How does a binder grip a surface where greasy and charged side chains lie side by side? Aromatic and aliphatic groups favor being covered, while charged groups give up their water only at a cost, which a well-placed partner must repay. That is the problem posed by this site, formed by strands, loops and a little helix on a Surface-adhesin protein E-like domain-containing protein from Cyanophyceae.

The target sequence, which may be one domain of the protein: MKKFLQLLTISCLLSVAPAARAVEWVQVVVNQVGDKFFVDRDTLDPKGNGDIVWFWEHREFLQPNNAFLEEDIGQPLYAVTVYRSVDCTNYSERQRQIIAYDREKRVIRRFNYGDTGRLYRPMNGSSSAQVLEYVCKQVSQ

The starting binder, a nanobody of 115 residues: QVQLVESGGGLVQAGGSLRLSCAASGFTFGHHPMYWYRQAPGKEREWVAAIITFFGSTEYADSVKGRFTISRDNAKNTVYLQMNSLKPEDTAVYYCYVFVRKDYWGQGTQVTVSA

Backbone model:
């Protein structure tokens, strides 16, 4: 009768292949109300001798922040992923694309402003200004 | 230079499947939203599917939900469109698209679904 049955351990050679390089989002700042600001360092895209930098930012809002958008989306806004460009000589910026998310991380709406996005200049010392300072410092190194 | 090159189109019978590929170069792949569009003869180009960055969400046009799946392979710099349960009305040229400072389109790949 066969009782030894393969109680033997199978030496499984676990070959963990290197994971494909994941998108690395750096948390740059958390503001006073708990909103988190992230930058995708790998998309920092300097032009004009580094004076103009295009990049992706992600913001997560602890409480809904519909005032972020000019358009009414008809529901609470909990996060945005924003394609921005900054002029590092004066810290003016444009929002080029916006992806808006609900509380369940589902896309509510996408906006493509491209070159028609308004110029903004964040208030000195604001979390938005700190993001631009981070971005401009990263490309000047 | 951003380049997008589609492949995998062809002729298929209704109910069949195809997988389209979009080989991408000249930008930080996987870090920008990427999209599939299609254009049938005599019609305007229409959005089909999107793959978004931060959360990795996918979005689909109502006409393809449940039948098409967008995905990406960052190691191969390639975006895919798996198309199942194909219908004659899916016949079109399919385009890969990305926005990296400006619009970039691939050359397109023809999909023809016979009745």
């Amino acid at each position: 009768m066969k009782k030894f049955l393969q109680l033997l351990t199978i030496s499984c050679l676990l070959s963990v292949a290197p994971a494909a390089r994941a998108v690395e989002w750096v948390q740059v700042v958390v503001n006073q109300v708990g909103d988190k600001f992230f930058v995708d360092r790998d998309t920092l895209d300097p032009k004009g001798n580094g004076d103009i930098v295009w990049f992706w930012e992600h913001r997560e809002f602890l409480q809904p922040n519909n005032a972020f958008l000019e358009e009414d989306i008809g529901q609470p806004l909990y996060a945005v992923t924003v394609y921005r460009s900054v002029d590092c000589t004066n810290y003016s910026e444009r929002q080029r694309q916006i992806i808006a998310y609900d509380r369940e991380k589902r896309v509510i709406r996408r906006f493509n402003y491209g070159d028609t996005g308004r110029l903004y200049r964040p208030m000195n010392g604001s979390s938005s200004a700190q993001v631009l300072e981070y971005v401009c410092k990263q490309v000047s190194q | 230079q951003v380049q997008l090159v589609e492949s995998g189109g062809g002729l298929v019978q209704a109910g069949g499947s195809l997988r389209l590929s979009c080989a991408a170069s000249g930008f930080t792949f996987g870090h920008h939203p990427m999209y599939w569009y299609r254009q049938a003869p005599g019609k305007e180009r229409e959005w089909v599917a999107a793959i978004i960055t931060f959360f990795g969400s996918t979005e689909y046009a109502d006409s393809v939900k449940g039948r098409f799946t967008i995905s990406r392979d960052n190691a191969k710099n390639t975006v895919y469109l798996q198309m199942n349960s194909l219908k004659p009305e899916d016949t079109a040229v399919y385009y890969c698209y990305v926005f990296v400072r400006k619009d970039y389109w691939g050359q397109g790949t023809q999909v023809t679904v016979s009745a």

Residues are numbered sequentially along each chain, without an antibody numbering scheme. All structures and binding outcomes here are computed, and none has been measured. Each round makes substitutions in the template, meaning the best design so far, and is compared with it.

What happens when the binder takes G30V in CDR1 and Y97F in CDR3? The pair is predicted to weaken binding greatly. In the template, G30 only grazes the target's V23, and Y97 only grazes its N112. The variant has no reliable modelled pose, so there are no new contacts to inspect. Valine restricts a backbone that glycine leaves flexible, and phenylalanine lacks tyrosine's hydroxyl, but such light contacts do not explain the loss. The starting design remains the template.

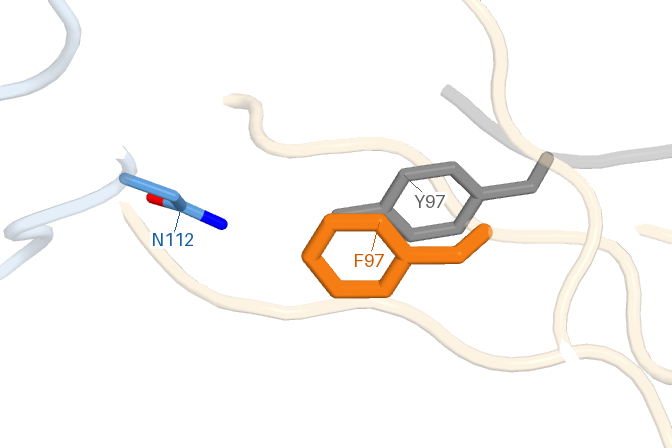
Y97F is shown beside the target's N112, with the old side chain gray, the new one orange and target residues blue, as in all the close-ups. In every panel, a dashed line is a polar contact in that particular model; the description keeps to bonds found in a majority of the models.

How does the binder fare with Y35R in CDR1 and A50I in CDR2? Predicted binding is much weaker, and both are dropped. The binder's Y35 rests against the target's R110, which A50 also brushes. No convincing pose emerges for the variant. An arginine beside R110 could be repelled, and isoleucine could crowd the same spot, though the two effects cannot be separated.

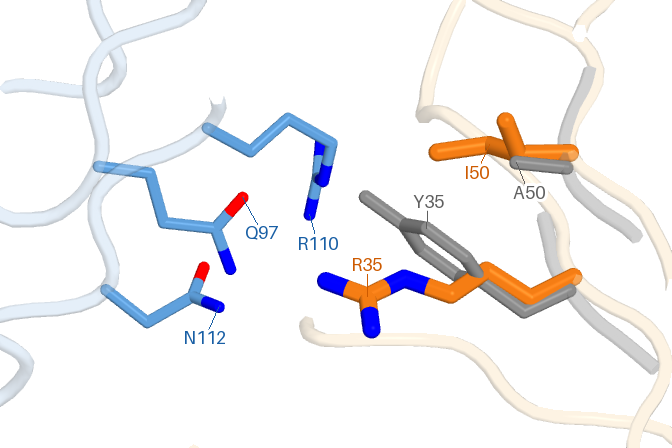
Y35R and A50I are shown with the target's Q97, R110 and N112.

What does S57T do in CDR2? It is predicted to leave binding about the same. Serine and threonine both make only glancing contact with the target's loop residues K105 and V107. The hydroxyl is preserved and the added methyl seems to find little to do, so the template keeps serine.

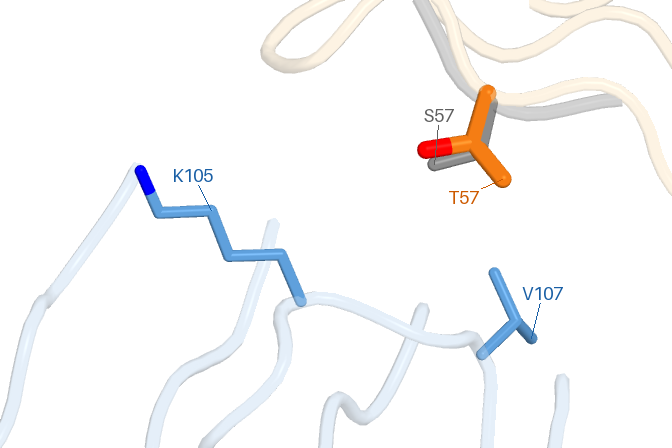
S57T is shown with the target's K105 and V107.

What follows from H32V and P33Y, neighbors in CDR1? Together they are predicted to weaken binding sharply. The binder's H32 hydrogen-bonds to the target's W56 and lies against its Y83, while P33 also presses on W56. The variant cannot be placed with confidence. Valine's side chain cannot hydrogen-bond, and tyrosine is far bulkier than proline, so either might upset this fit. Neither is kept.

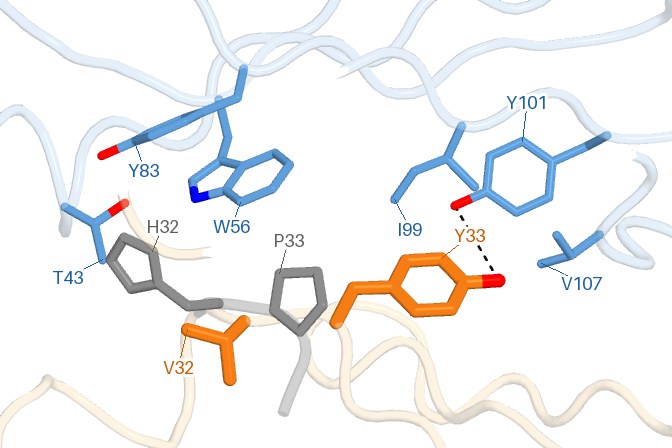
H32V and P33Y are shown with target residues including W56, Y83 and I99.

What about T28P in CDR1 with F99L in CDR3? Predicted binding hardly changes, and the template stands. The binder's T28 skims the target's D42 and T43, whereas proline skims only D42. The binder's F99 covers the target's Y83, Q97 and G114. Leucine holds on to Y83 and Q97, and the binder's Y35 gains a hydrogen bond to Q97. A smaller hydrophobic side chain therefore seems tolerable at binder position 99, at least in this combination.

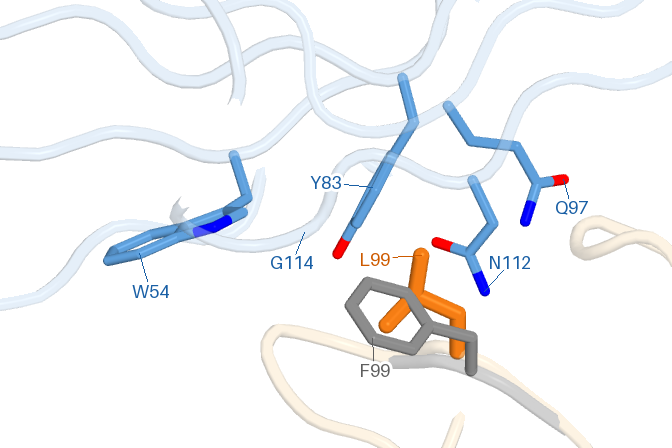
F99L is shown with target residues including Y83, Q97 and G114.

What is the effect of E59S in CDR2? It is predicted to weaken binding and is set aside. The binder's glutamate leans on the target's V107, but serine scarcely reaches V107 or the nearby R110. The likely cost is lost packing, along with the removal of a negative charge near an arginine.

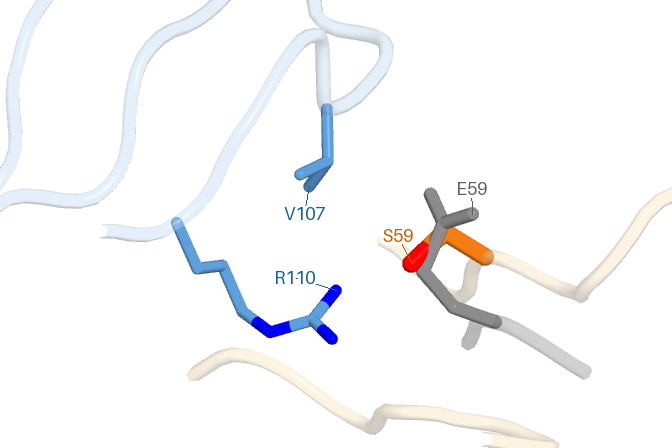
E59S is shown with the target's V107 and R110.

And what of E59D at the same position? This substitution is predicted to strengthen binding. Aspartate retains the contact with the target's V107 and adds a salt bridge to its R110. One methylene shorter than glutamate, it appears to hold the carboxylate where the arginine can meet it. Serine is short too, but has no charge to offer. E59D enters the template.

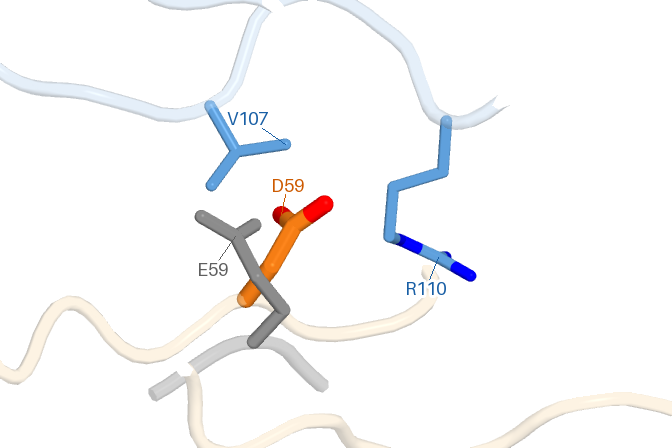
E59D is shown with the target's V107 and R110.

What comes of F55Y in CDR2? Binding is predicted to strengthen. The binder's phenylalanine sits among the target's H58, A79, Y101 and K105. Tyrosine preserves those contacts, extends to the target's E60, and hydrogen-bonds to both H58 and E60. A hydroxyl is costly to bury unless it finds partners, and here two polar strand residues appear to supply them. The template now carries E59D and F55Y.

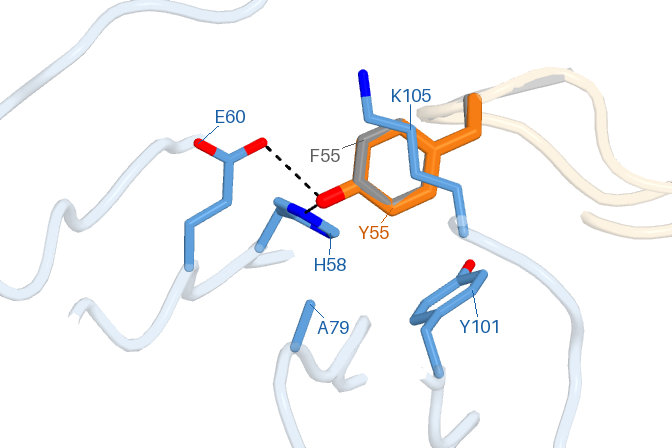
F55Y is shown with the target's H58, E60, A79, Y101 and K105.

How do H31Y and P33A play out in CDR1? The prediction is a large loss of binding, and the template is unchanged. The binder's H31 hydrogen-bonds to the target's D40 and nestles against D40, D42 and T43, while P33 now touches the target's W56 and I99. The variant yields no trustworthy pose. Tyrosine may be too long for histidine's place, or alanine may sacrifice proline's packing and rigidity. Since P33 is never changed alone, its own share remains unknown.

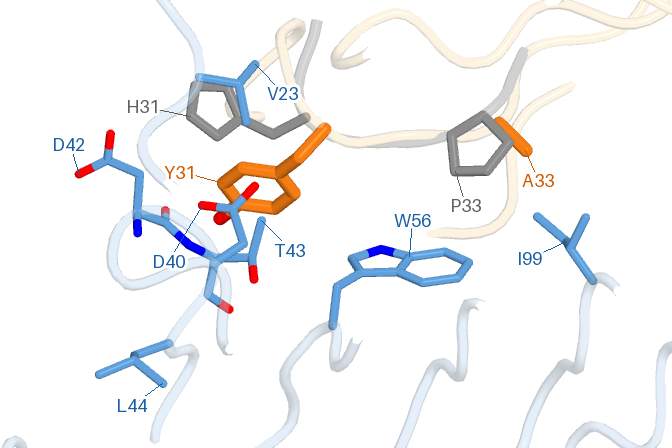
H31Y and P33A, with the variant laid onto the earlier design's pose, are shown with target residues including D40, D42, T43, W56 and I99.

What does the binder make of F54Y in CDR2? This is predicted to weaken binding severely, so phenylalanine stays. The binder's F54 lies against the target's W25, F38 and H58, and with tyrosine no dependable pose is found. The chemical change is the same as at position 55, but here the hydroxyl may lack room or a partner in a largely aromatic patch.

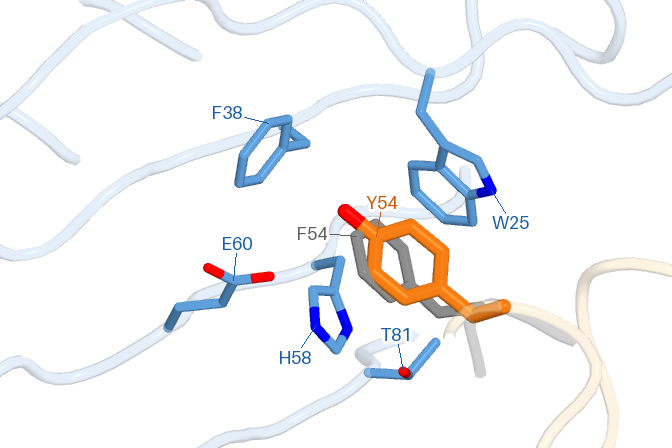
F54Y is shown with target residues including W25, F38 and H58.

How does F54L compare with the template? It too is predicted to weaken binding greatly, and it is discarded. Leucine still meets the target's W25 and H58 but misses F38. Elsewhere, the binder's H31 stops packing against the target's D40, and Y55 leaves the target's A79. Hydrophobicity alone seems insufficient, and the shape of this side chain may influence how the surrounding loops settle.

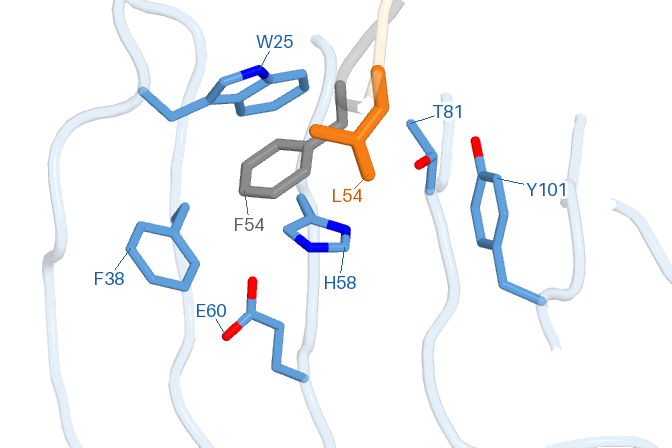
F54L is shown with target residues including W25, F38 and H58.

What happens with R101Y in CDR3? Much weaker binding is predicted. The binder's arginine lies along the target's D45, K47 and W54, forming a salt bridge with D45 and a backbone hydrogen bond with Y83, though it sits near the like charge of K47. Tyrosine hydrogen-bonds to K47 and still touches W54, but gives up D45 and Y83.

CDR1 shifts as well. The binder's H31 trades the target's D42 for W25 and W56, H32 packs against W56 instead of hydrogen-bonding to it, and P33 loses W56. Relieving the repulsion apparently cannot repay the lost salt bridge and the rearrangement, so R101 stays.

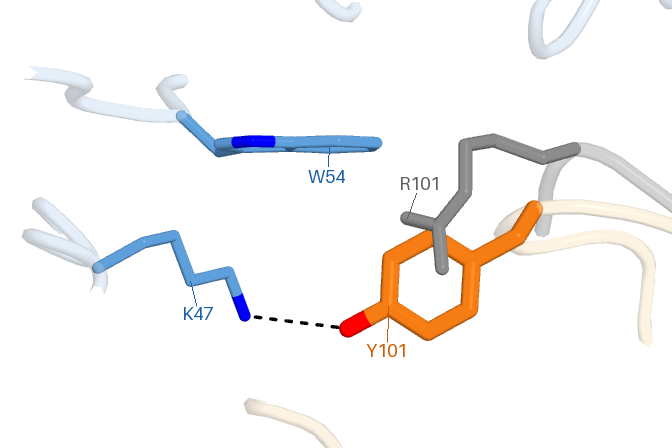
R101Y, with the old binder laid onto the new pose, is shown with the target's K47 and W54.

Where does S57W in CDR2 lead? It is predicted to weaken binding substantially and is not carried forward. In the current template, the binder's S57 hydrogen-bonds to the backbone of the target's K105. Tryptophan keeps that bond and adds contact with the target's R106. However, the binder's P33, I52 and Y55 lose their packing on the target's I99, Y101 and A79, respectively. Threonine is tolerated here, so the much larger ring may be nudging the binder off its seat.

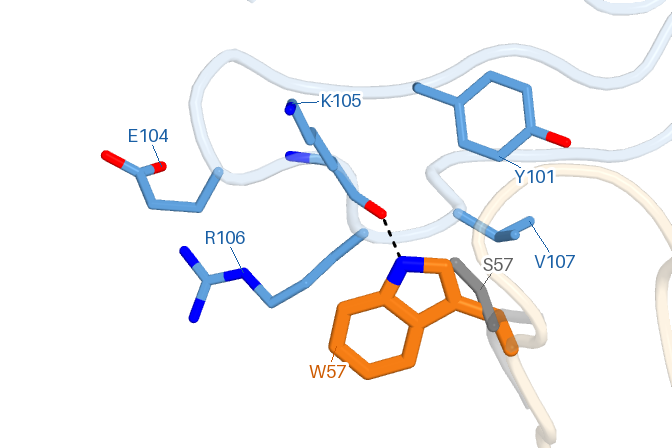
S57W is shown with target residues including K105, R106 and V107.

What results from I52F and F54V together in CDR2? The pair is predicted to strengthen binding. The binder's I52 touches the target's I99 and Y101, whereas phenylalanine spans I99, V107 and R110. At binder position 54, valine keeps the target's W25 and H58 and exchanges F38 for Y101. There are costs: the binder's Y55 loses A79, and D59 loses both V107 and its salt bridge with R110.

One residue grows as the other shrinks, which may let the loop repack so that a small side chain suits position 54, even though leucine fares poorly beside I52. Neither substitution is tested alone, so the credit is shared. Both join E59D and F55Y in the template.

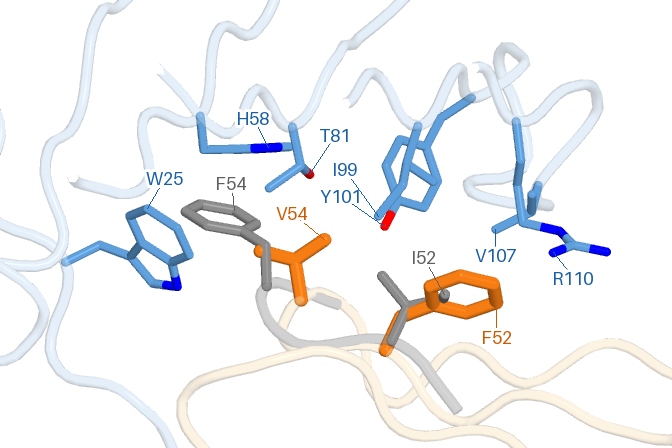
I52F and F54V are shown with target residues including W25, H58, I99, Y101, V107 and R110.

What does V54G do to this CDR2 loop? Predicted binding falls steeply, and valine is retained. The binder's V54 fills space against the target's W25, H58 and Y101, and the glycine variant has no credible pose. Removing the side chain probably leaves a gap and loosens the loop. Taken together, the variants suggest that this position needs a nonpolar group shaped to fit with its neighbors.

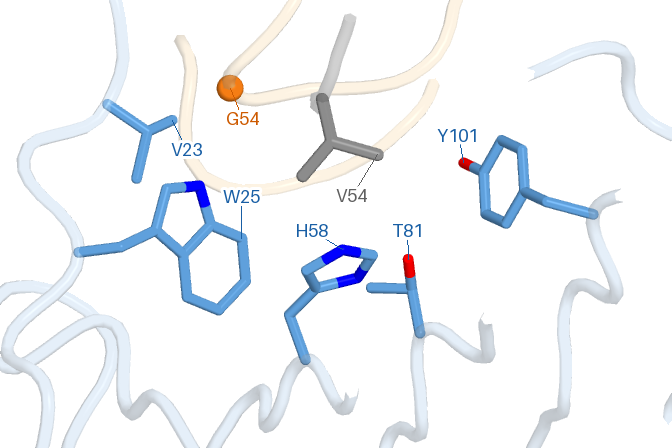
V54G, with the variant laid onto the earlier design's pose, is shown with target residues including W25, H58 and Y101.

How does Y35R in CDR1 fare alongside F52V in CDR2? The combination is predicted to weaken binding drastically, and neither is adopted. The binder's Y35 and F52 both lie against the target's R110, and F52 also covers I99 and V107. The variant's placement is too uncertain to read. Valine offers less surface, and arginine brings a like charge toward R110. Both pairs containing Y35R do badly, which casts suspicion on it without isolating it.

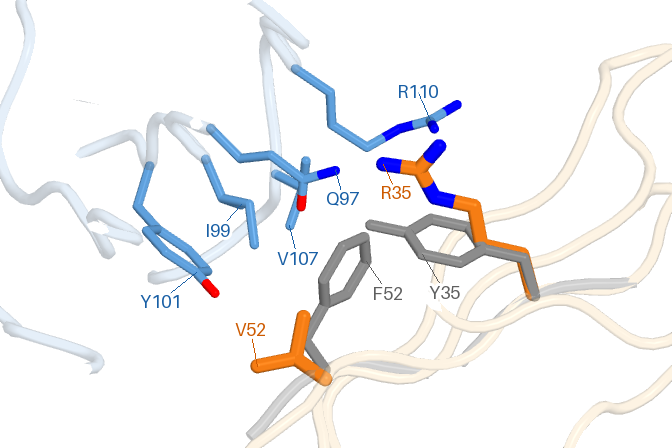
Y35R and F52V, with the variant laid onto the earlier design's pose, are shown with target residues including I99, V107 and R110.

What is the effect of Y55D in CDR2? A large drop in binding is predicted, so tyrosine stays. The binder's Y55 hydrogen-bonds to the target's H58 and E60 while resting on H58, Y101 and K105. With aspartate, no pose is modelled with confidence. It lacks the ring that both phenylalanine and tyrosine provide, and its negative charge may be unwelcome near E60.

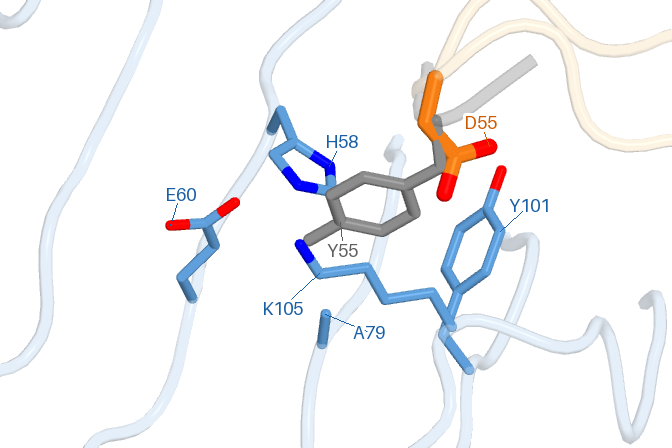
Y55D, with the variant laid onto the earlier design's pose, is shown with the target's H58, E60, A79, Y101 and K105.

The best design overall carries I52F, F54V, F55Y and E59D, all in CDR2. It is predicted to bind far more strongly than the starting design, and its interface is modelled with confidence.

Its sequence: QVQLVESGGGLVQAGGSLRLSCAASGFTFGHHPMYWYRQAPGKEREWVAAIFTVYGSTDYADSVKGRFTISRDNAKNTVYLQMNSLKPEDTAVYYCYVFVRKDYWGQGTQVTVSA

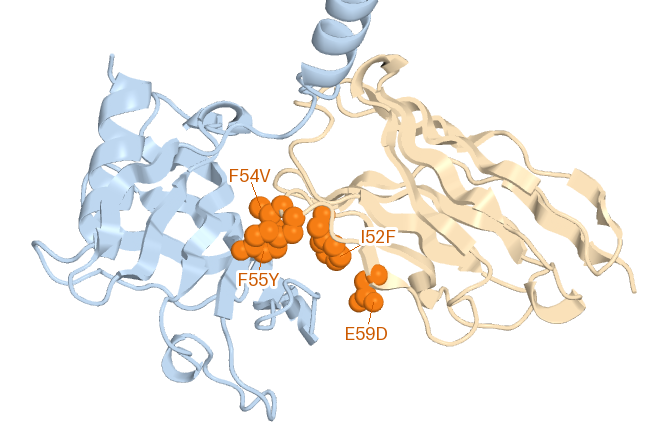
The whole final complex is shown with the target pale blue, the binder pale orange and the side chains that differ from the start as orange spheres.

So what does this target want from a binder? In CDR2, the predictions favor a phenylalanine at 52 across the target's I99, V107 and R110, paired with a compact valine at 54 against its W25, H58 and Y101. At binder position 55 they favor tyrosine, whose ring packs while its hydroxyl can serve the target's H58 and E60. Position 57 suits a small residue beside the target's K105. Aspartate is preferred at 59, although its salt bridge is absent from the final model.

Around that loop, the predictions favor keeping the binder's H31 at the target's D40, H32 and P33 at its W56, and Y35 and the framework's W47 against its R110. In CDR3, they favor a hydrophobic residue at 99 over the target's Y83 and Q97, and arginine at 101 paired with its D45.

They disfavor tyrosine, leucine or glycine at binder position 54 in the settings tried, aspartate at 55, tryptophan at 57, serine at 59 and tyrosine at 101. On the less certain evidence of paired substitutions, they also argue against reshaping binder residues 31 to 33 or placing an arginine near the target's R110.